Designing a minibinder against a Streptomyces winged helix DNA-binding protein

The target is a winged helix DNA-binding protein from Streptomyces: MPGGPTSPQLAVLALLAVEQPLDQQTIGERGGFDKSTCGYLIDRMDRAGLIHAAVDPANRRRKLVHLTPEGRSTLDETLPVTRQVEDTMTASLTQSERTELNRLLAKMLTLQGAGSAP

The starting binder is: MSKETKKKIVELMREIAELYAKIAGPEAYEEFKKGFDKIYNDESLSDEEKARKMMDYGVKALKERGLKELAQHFGFIMALGEFLLKEADKND

In silico complex, binder last:
């Protein structure tokens, strides 16, 4: 059974959900990925149908990335249940730092889920 | 209601940014904290602008110090924060 998106994949989905299309360079800059890592990540996500990446017809040196409906659904399903940052993303943090980060993340996610109607 | 929720999200994003400044080490801490505080306390910026500027500043600053994995961690968390800000508008 395939698992949910990895943390780098979730980051790309979130970036695109805020603003799309983005070129591959901008995704790397905002997400902190170097060029080779970003290229590999985008290619894998495109093959998985989470995003769609295509050469910009107005500038063939750019690759524009769009969020697919499947990618948006994956983001929406994964984010509300995300309570902890994955260990592979936080390997350099101490246990205390990881605990504090997860506490802050949980607060942020609860605020979004706790919104109320008038 | 969404306006207060958005302010709380940005405040938490600033707390997270300060945590990453501490993780980056004592030599970087004062520089990064000053950079984040300048953005957060700039009353000319909307909540969305604060979130975007904090993300961009922190990722760049961490990468320039050679802390590439930490920059990715930070970028991920801030991207989630930006997304939650956008969703707060929709739930209004």
């Amino acid at each position: 059974m395939p698992g949910g998106p990895t943390s780098p994949q979730l980051a790309v989905l979130a970036l695109l959900a805020v603003e799309q299309p983005l070129d591959q360079q901008t995704i790397g800059e905002r997400g902190g990925f170097d060029k080779s890592t970003c290229g590999y990540l985008i290619d894998r996500m495109d093959r998985a149908g989470l995003i769609h990446a295509a050469v910009d017809p107005a500038n063939r040196r750019r690759k524009l990335v769009h969020l697919t409906p499947e990618g948006r659904s994956t983001l929406d399903e994964t984010l509300p249940v995300t309570r902890q940052v994955e260990d592979t993303m936080t390997a350099s943090l101490t246990q205390s730092e990881r605990t504090e980060l997860n506490r802050l993340l949980a607060k942020m996610l609860t605020l979004q889920g706790a919104g109320s109607a008038p | 209601m969404s306006k207060e929720t958005k302010k709380k999200i940005v405040e938490l994003m600033r707390e997270i940014a300060e945590l990453y400044a501490k993780i980056a080490g004592p030599e970087a801490y004062e520089e990064f904290k000053k950079g984040f505080d300048k953005i957060y306390n700039d009353e000319s910026l909307s909540d969305e602008e604060k979130a975007r500027k904090m993300m961009d500043y922190g990722v760049k600053a961490l990468k320039e110090r050679g802390l590439k994995e930490l920059a990715q961690h930070f970028g991920f968390i801030m991207a989630l924060g930006e997304f939650l800000l956008k969703e707060a508008d929709k739930n209004d």

All structures here are computed, and every effect on binding is a model's judgment of the predicted interface rather than a measurement.

The Leu84→Phe + Lys90→Asn variant shows poorer predicted binding than the starting design, our first incumbent. In the binder's fourth helix, Leu84 nestles against target Leu79, Met108, Leu109 and Gln112, and the bulkier phenylalanine keeps all but Gln112. Asn90 removes a like-charge pairing with target Arg72 but finds no steady partner. The ring may fit less comfortably, though the mutations' effects cannot be separated.

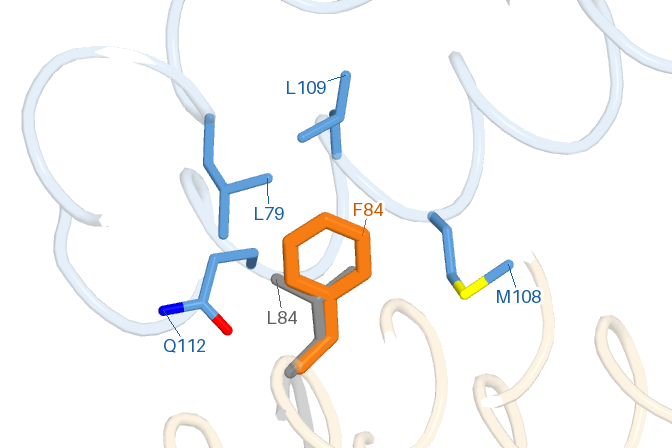
Leu84→Phe beside target Leu79, Met108, Leu109 and Gln112, with the old side chain in gray, the new one in orange and target residues in blue. Only one of the repeated predictions is pictured each time, with dashes for its possible hydrogen bonds; the text goes by what most predictions agree on, which may be fewer bonds.

Our model estimates that Met55→Trp, in the binder's third helix, greatly diminishes binding. Like methionine, tryptophan lies against target Leu15 and Arg30, and it adds a hydrogen bond to the Arg30 backbone. However, binder Lys63, Phe76 and Leu80 lose contact with target Gly32, Ser7 and Leu10, respectively. The large, rigid ring probably displaces its surroundings.

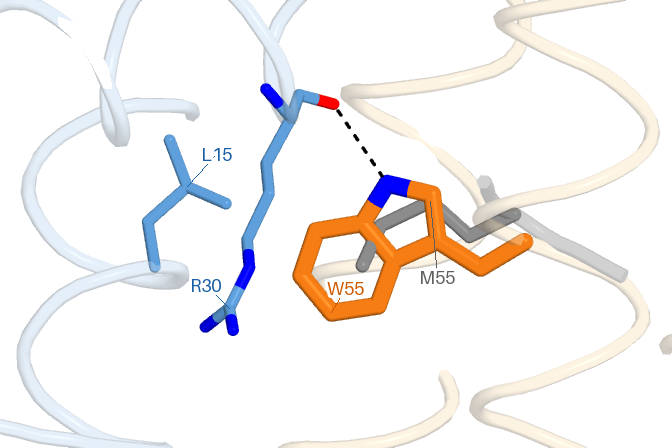
Met55→Trp with target Leu15 and Arg30.

Predicted binding with Ser2→Ala roughly holds, and the incumbent stays. Neither side chain makes steady contact with the target from this spot at the start of the binder's first helix. Binder Lys63 again leaves target Gly32, suggesting that this contact matters little by itself.

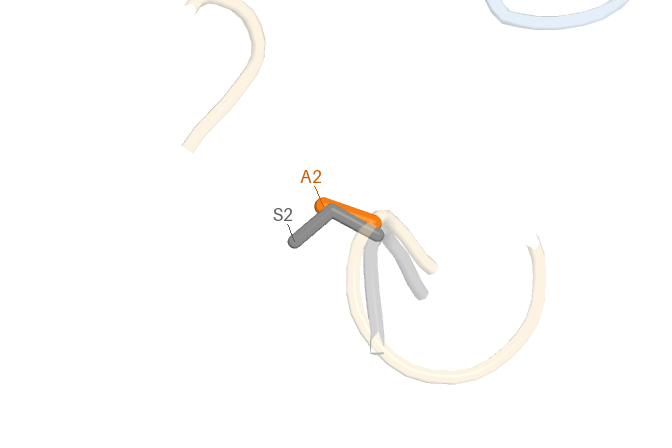
Ser2→Ala, with no target residue near enough to draw.

If Val59→Ala + Glu87→Asp is made, the binder is expected to bind much worse. In the incumbent, third-helix Val59 grazes target Glu29, Arg30 and Gly32, while fourth-helix Glu87 forms a salt bridge with target Arg72 and touches Gln112. Both mutations shorten a side chain, but the model cannot place this binder reliably, so there are no new contacts to explain the loss.

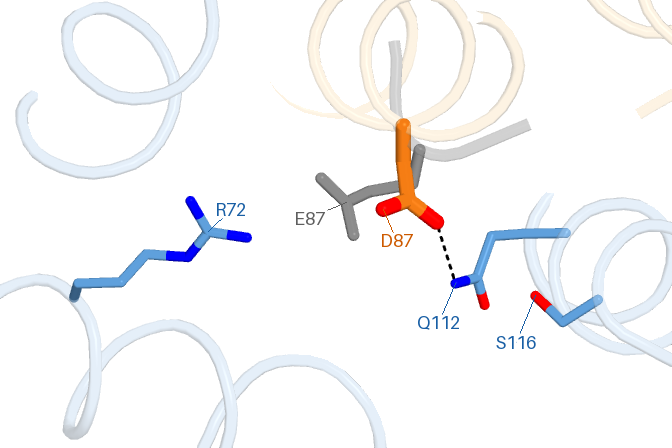
Glu87→Asp with target Arg72, Gln112 and Ser116.

In terms of predicted binding, Ile23→Val is neither a clear gain nor a clear loss, so it is not kept. The smaller valine preserves the first helix's contacts with target Leu93 and Glu97. Either branched, nonpolar side chain seems adequate here.

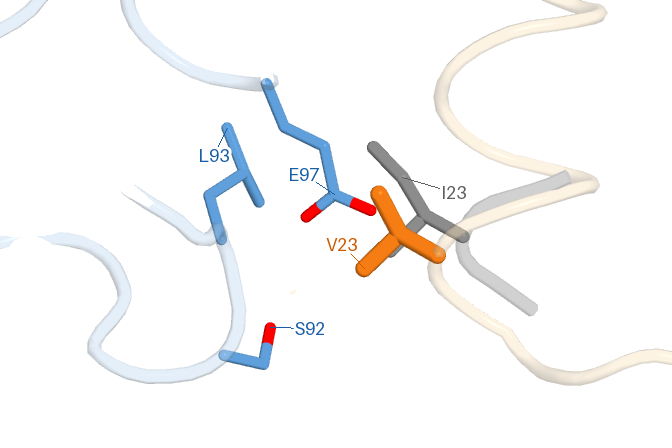
Ile23→Val with target Ser92, Leu93 and Glu97.

Were the binder to take on Glu15→Asp + Glu87→Asp, the predicted result would be a large loss of binding. Asp15, in the first helix, still touches target Leu104. Asp87 retains the salt bridge to target Arg72 and now hydrogen-bonds to Gln112, so the contacts do not explain the drop. Aspartate is less suited to helices than glutamate, which may contribute. Both designs containing Asp87 fare badly, but neither tests it alone.

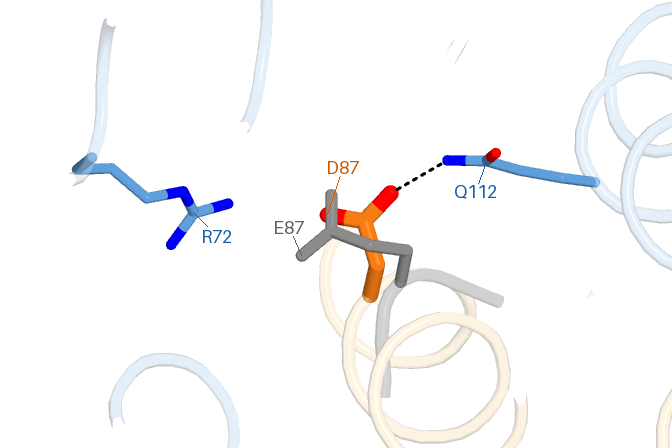
Glu87→Asp with target Arg72 and Gln112.

The Val59→Leu + Ala71→Gly variant shows far poorer binding in the prediction. Leucine presses against target Arg30, which valine only skimmed, and binder Met55 loses its own contact with that arginine. In the fourth helix, Ala71 brushed target Gly31 and Gly32, whereas glycine brushes only Gly32. Crowding by leucine or loosening of the helix by glycine could be responsible.

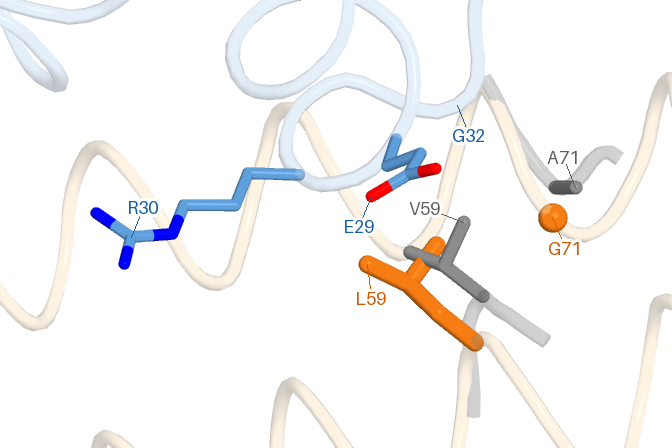
Val59→Leu + Ala71→Gly with target Glu29, Arg30 and Gly32.

By our model's estimate, Arg52→Met sharply weakens binding. From the binder's third helix, Arg52 forms a salt bridge with target Glu19 and lies against target Arg30 despite their like charges. Methionine keeps the Arg30 contact without the repulsion, but it gives up the bridge, and binder Glu82 leaves target Val18. A nonpolar side chain appears ill-suited to this charged patch.

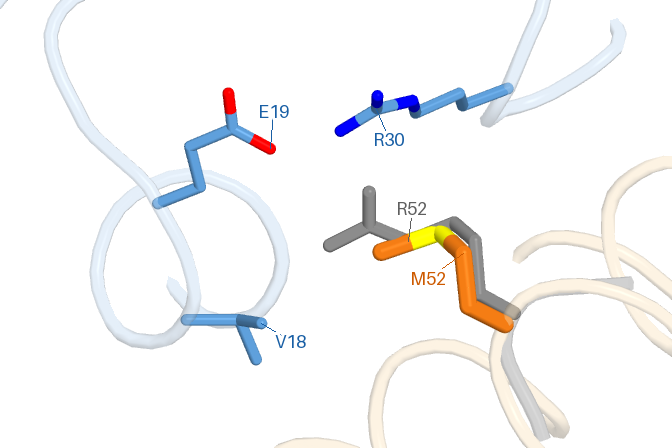
Arg52→Met with target Val18, Glu19 and Arg30.

Binding with Arg52→Lys is predicted to worsen. Lysine preserves the salt bridge to target Glu19 and remains a like charge near target Arg30, but it no longer rests against that residue. Positive charge alone seems insufficient, and arginine's longer reach and flat tip may let it engage both neighbors.

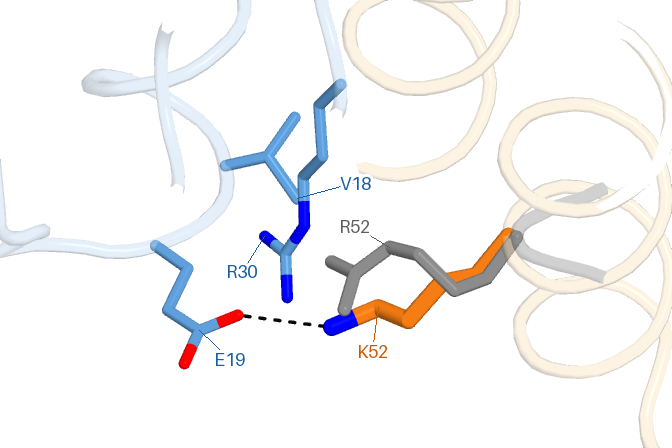
Arg52→Lys with target Val18, Glu19 and Arg30.

If Asp56→Glu is made, the binder should bind the target better, according to the model, and this design becomes the incumbent. Asp56, in the third helix, only just reaches target Arg30. Glutamate carries the same charge one carbon farther out and forms a salt bridge with it, the likely source of the gain. Binder Phe83 also picks up a contact with target Ala14.

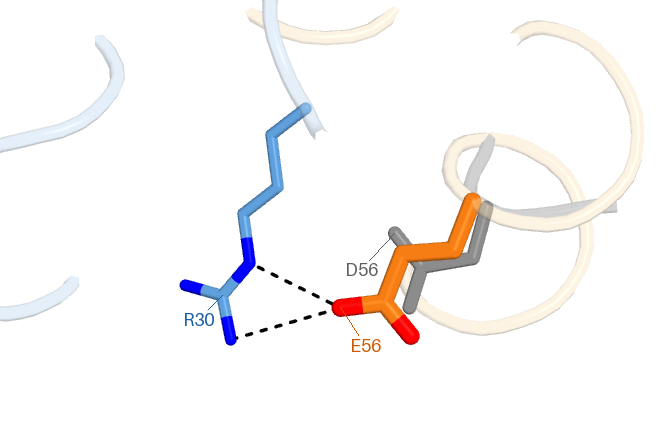
Asp56→Glu with target Arg30.

For predicted binding, Val59→Leu on its own is a long step backward from the new incumbent. Leucine again moves onto target Arg30. Binder Glu56 loses its salt bridge to that residue, binder Arg52 stops resting against it, and binder Met55 leaves target Leu15. The extra bulk seems to buy its contact at the expense of more useful ones nearby.

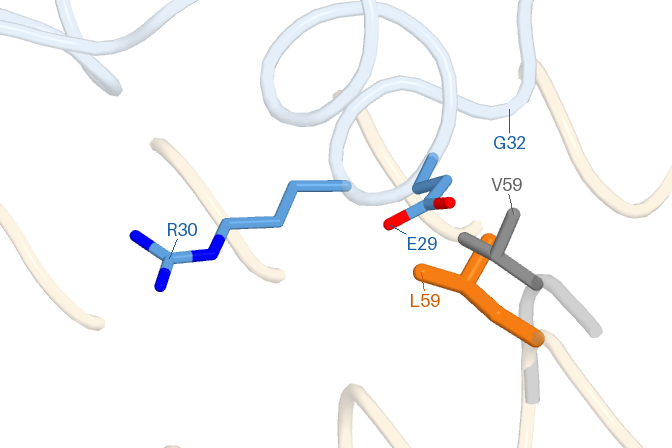
Val59→Leu with target Glu29, Arg30 and Gly32.

Were the binder to adopt Lys63→His + Glu87→Gln, we would expect a loss of binding. In the incumbent, third-helix Lys63 touches target Gly32 and hydrogen-bonds to the Phe33 backbone, while histidine merely skirts target Gly32 and Asp34. Neutral Gln87 touches target Gln112 but cannot keep the salt bridge with Arg72. Each mutation sacrifices a polar interaction, so either could contribute.

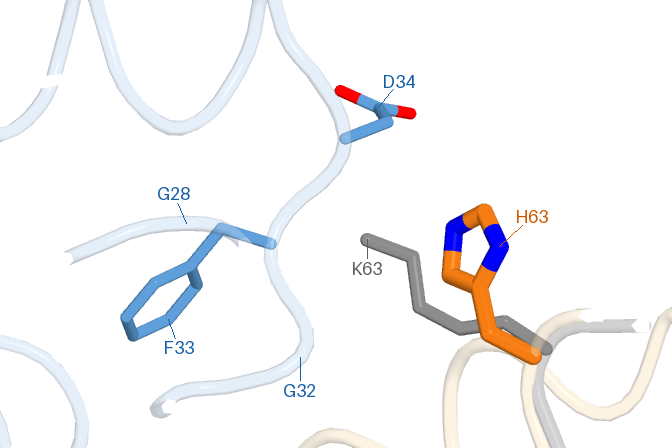
Lys63→His with target Gly28, Gly32, Phe33 and Asp34.

The His73→Asp + Gly81→Ser variant shows better predicted binding and takes over as the incumbent, retaining Glu56. Both positions are in the binder's fourth helix. His73 touched target Met89 and Thr90 and hydrogen-bonded to the Met89 backbone. Asp73 keeps the Thr90 contact and hydrogen-bonds to both the backbone and side chain of target Ser92, in a loop whose exposed donors plausibly suit a carboxylate. Ser81 settles against target Met108, which glycine hardly reached. The gain belongs to the pair, since neither is tested alone.

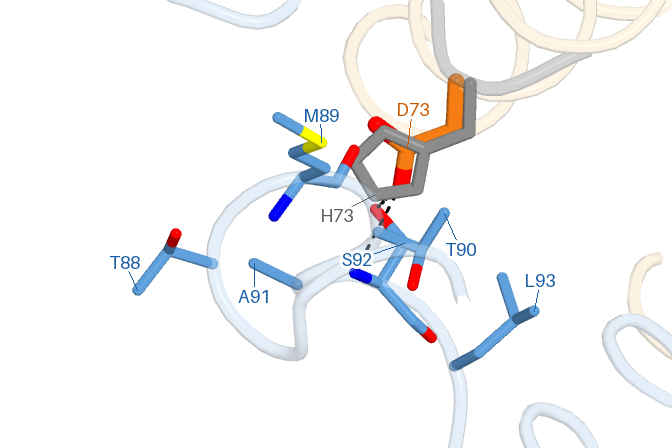
His73→Asp with target Thr88, Met89, Thr90, Ala91, Ser92 and Leu93.

Our model estimates that Ile9→Leu + Leu70→Phe reduces binding. Phe70, in the fourth helix, lies against target Ser92 and Leu93, which leucine only grazed. But Leu9 loses isoleucine's contacts with target Met108 and Leu111, and binder Lys8, Leu19 and Ile23 also shed contacts. The first helix seems to sit less snugly, whether from the altered branching at position 9 or the added bulk at 70.

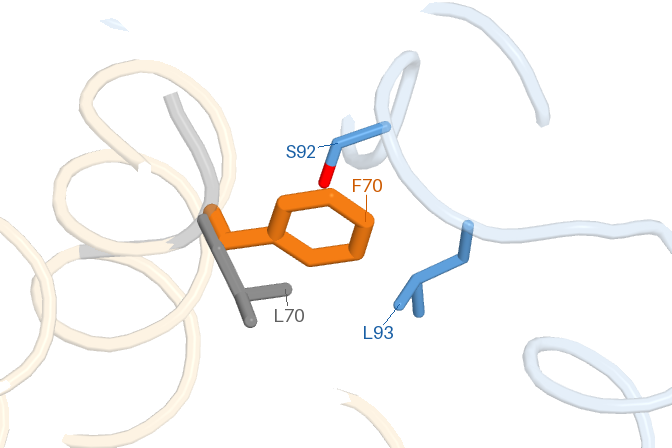
Leu70→Phe with target Ser92 and Leu93.

With Arg52→Ser, computed binding worsens. Serine is too short to reach target Glu19 and makes only glancing contact with target Arg30. Like methionine and lysine, it fails to reproduce arginine's combination of salt bridge and close packing. The contacts do not explain why its penalty is milder than methionine's, and the two were made in different incumbents.

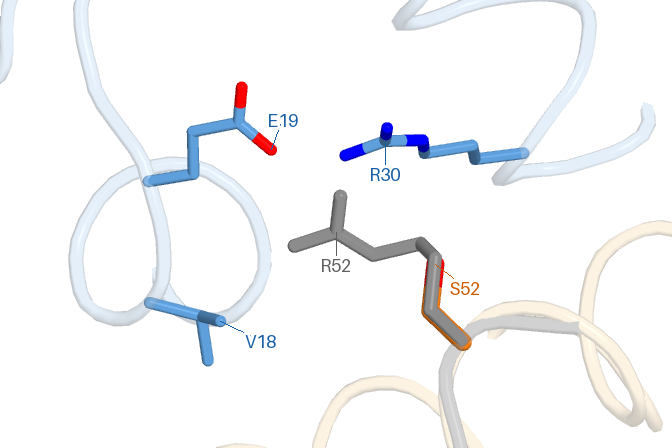
Arg52→Ser with target Val18, Glu19 and Arg30.

If Glu15→Phe is made, the model expects the binder to bind far worse. Glutamate touches only target Leu104, and the ring adds target Glu100 and Leu101. Yet earlier in the same helix, binder Thr5 and Lys8 leave target Leu111, and binder Ile9 leaves target Met108. The ring may act as a wedge that lifts that end of the helix away.

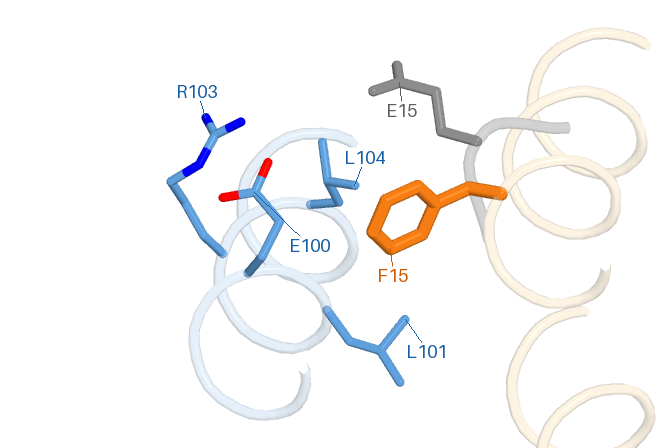
Glu15→Phe with target Glu100, Leu101, Arg103 and Leu104.

The best design overall carries Asp56→Glu + His73→Asp + Gly81→Ser. Its interface is modelled with confidence, and it is predicted to bind far better than the starting binder. Its sequence is: MSKETKKKIVELMREIAELYAKIAGPEAYEEFKKGFDKIYNDESLSDEEKARKMMEYGVKALKERGLKELAQDFGFIMALSEFLLKEADKND

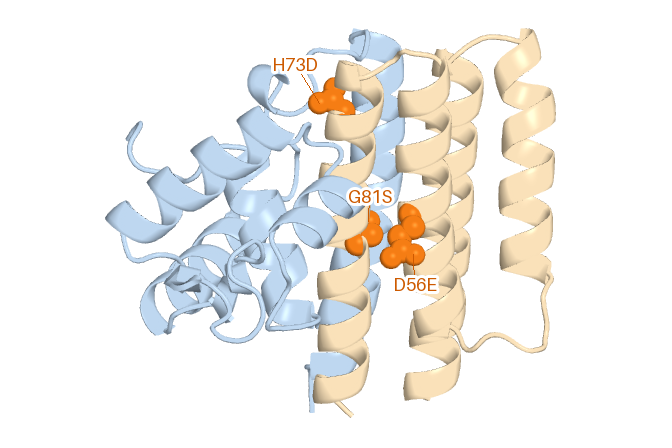
The final complex, with the target in pale blue, the binder in pale orange and the side chains that differ from the start as orange spheres.

For this target, the predictions favor a largely nonpolar interface edged with well-placed polar groups. In the binder's first helix, Ile9, Leu12, Ile16 and Leu19 cover target Leu101, Leu104, Met108 and Leu111, and position 23 accepts isoleucine or valine. In the fourth, Phe76, Ile77, Leu80, Phe83 and Leu84 meet a surface that includes target Leu10, Leu75, Leu79, Met89 and Leu109. Many of these binder positions were never varied, so their roles are inferred from the structure.

Among the polar contacts, the predictions favor arginine at binder position 52 for target Glu19 and glutamate at 56 for target Arg30. They also favor aspartate at 73 for target Ser92, together with a small serine at 81 against target Met108. Glutamate at 87, facing target Arg72, looks worth keeping, although it was only changed alongside other mutations.

The main thing to avoid is extra bulk at binder positions 15, 55 and 59, where the predictions prefer glutamate, methionine and valine. At each, a bulkier side chain gains a local interaction while contacts elsewhere are lost, and predicted binding falls steeply.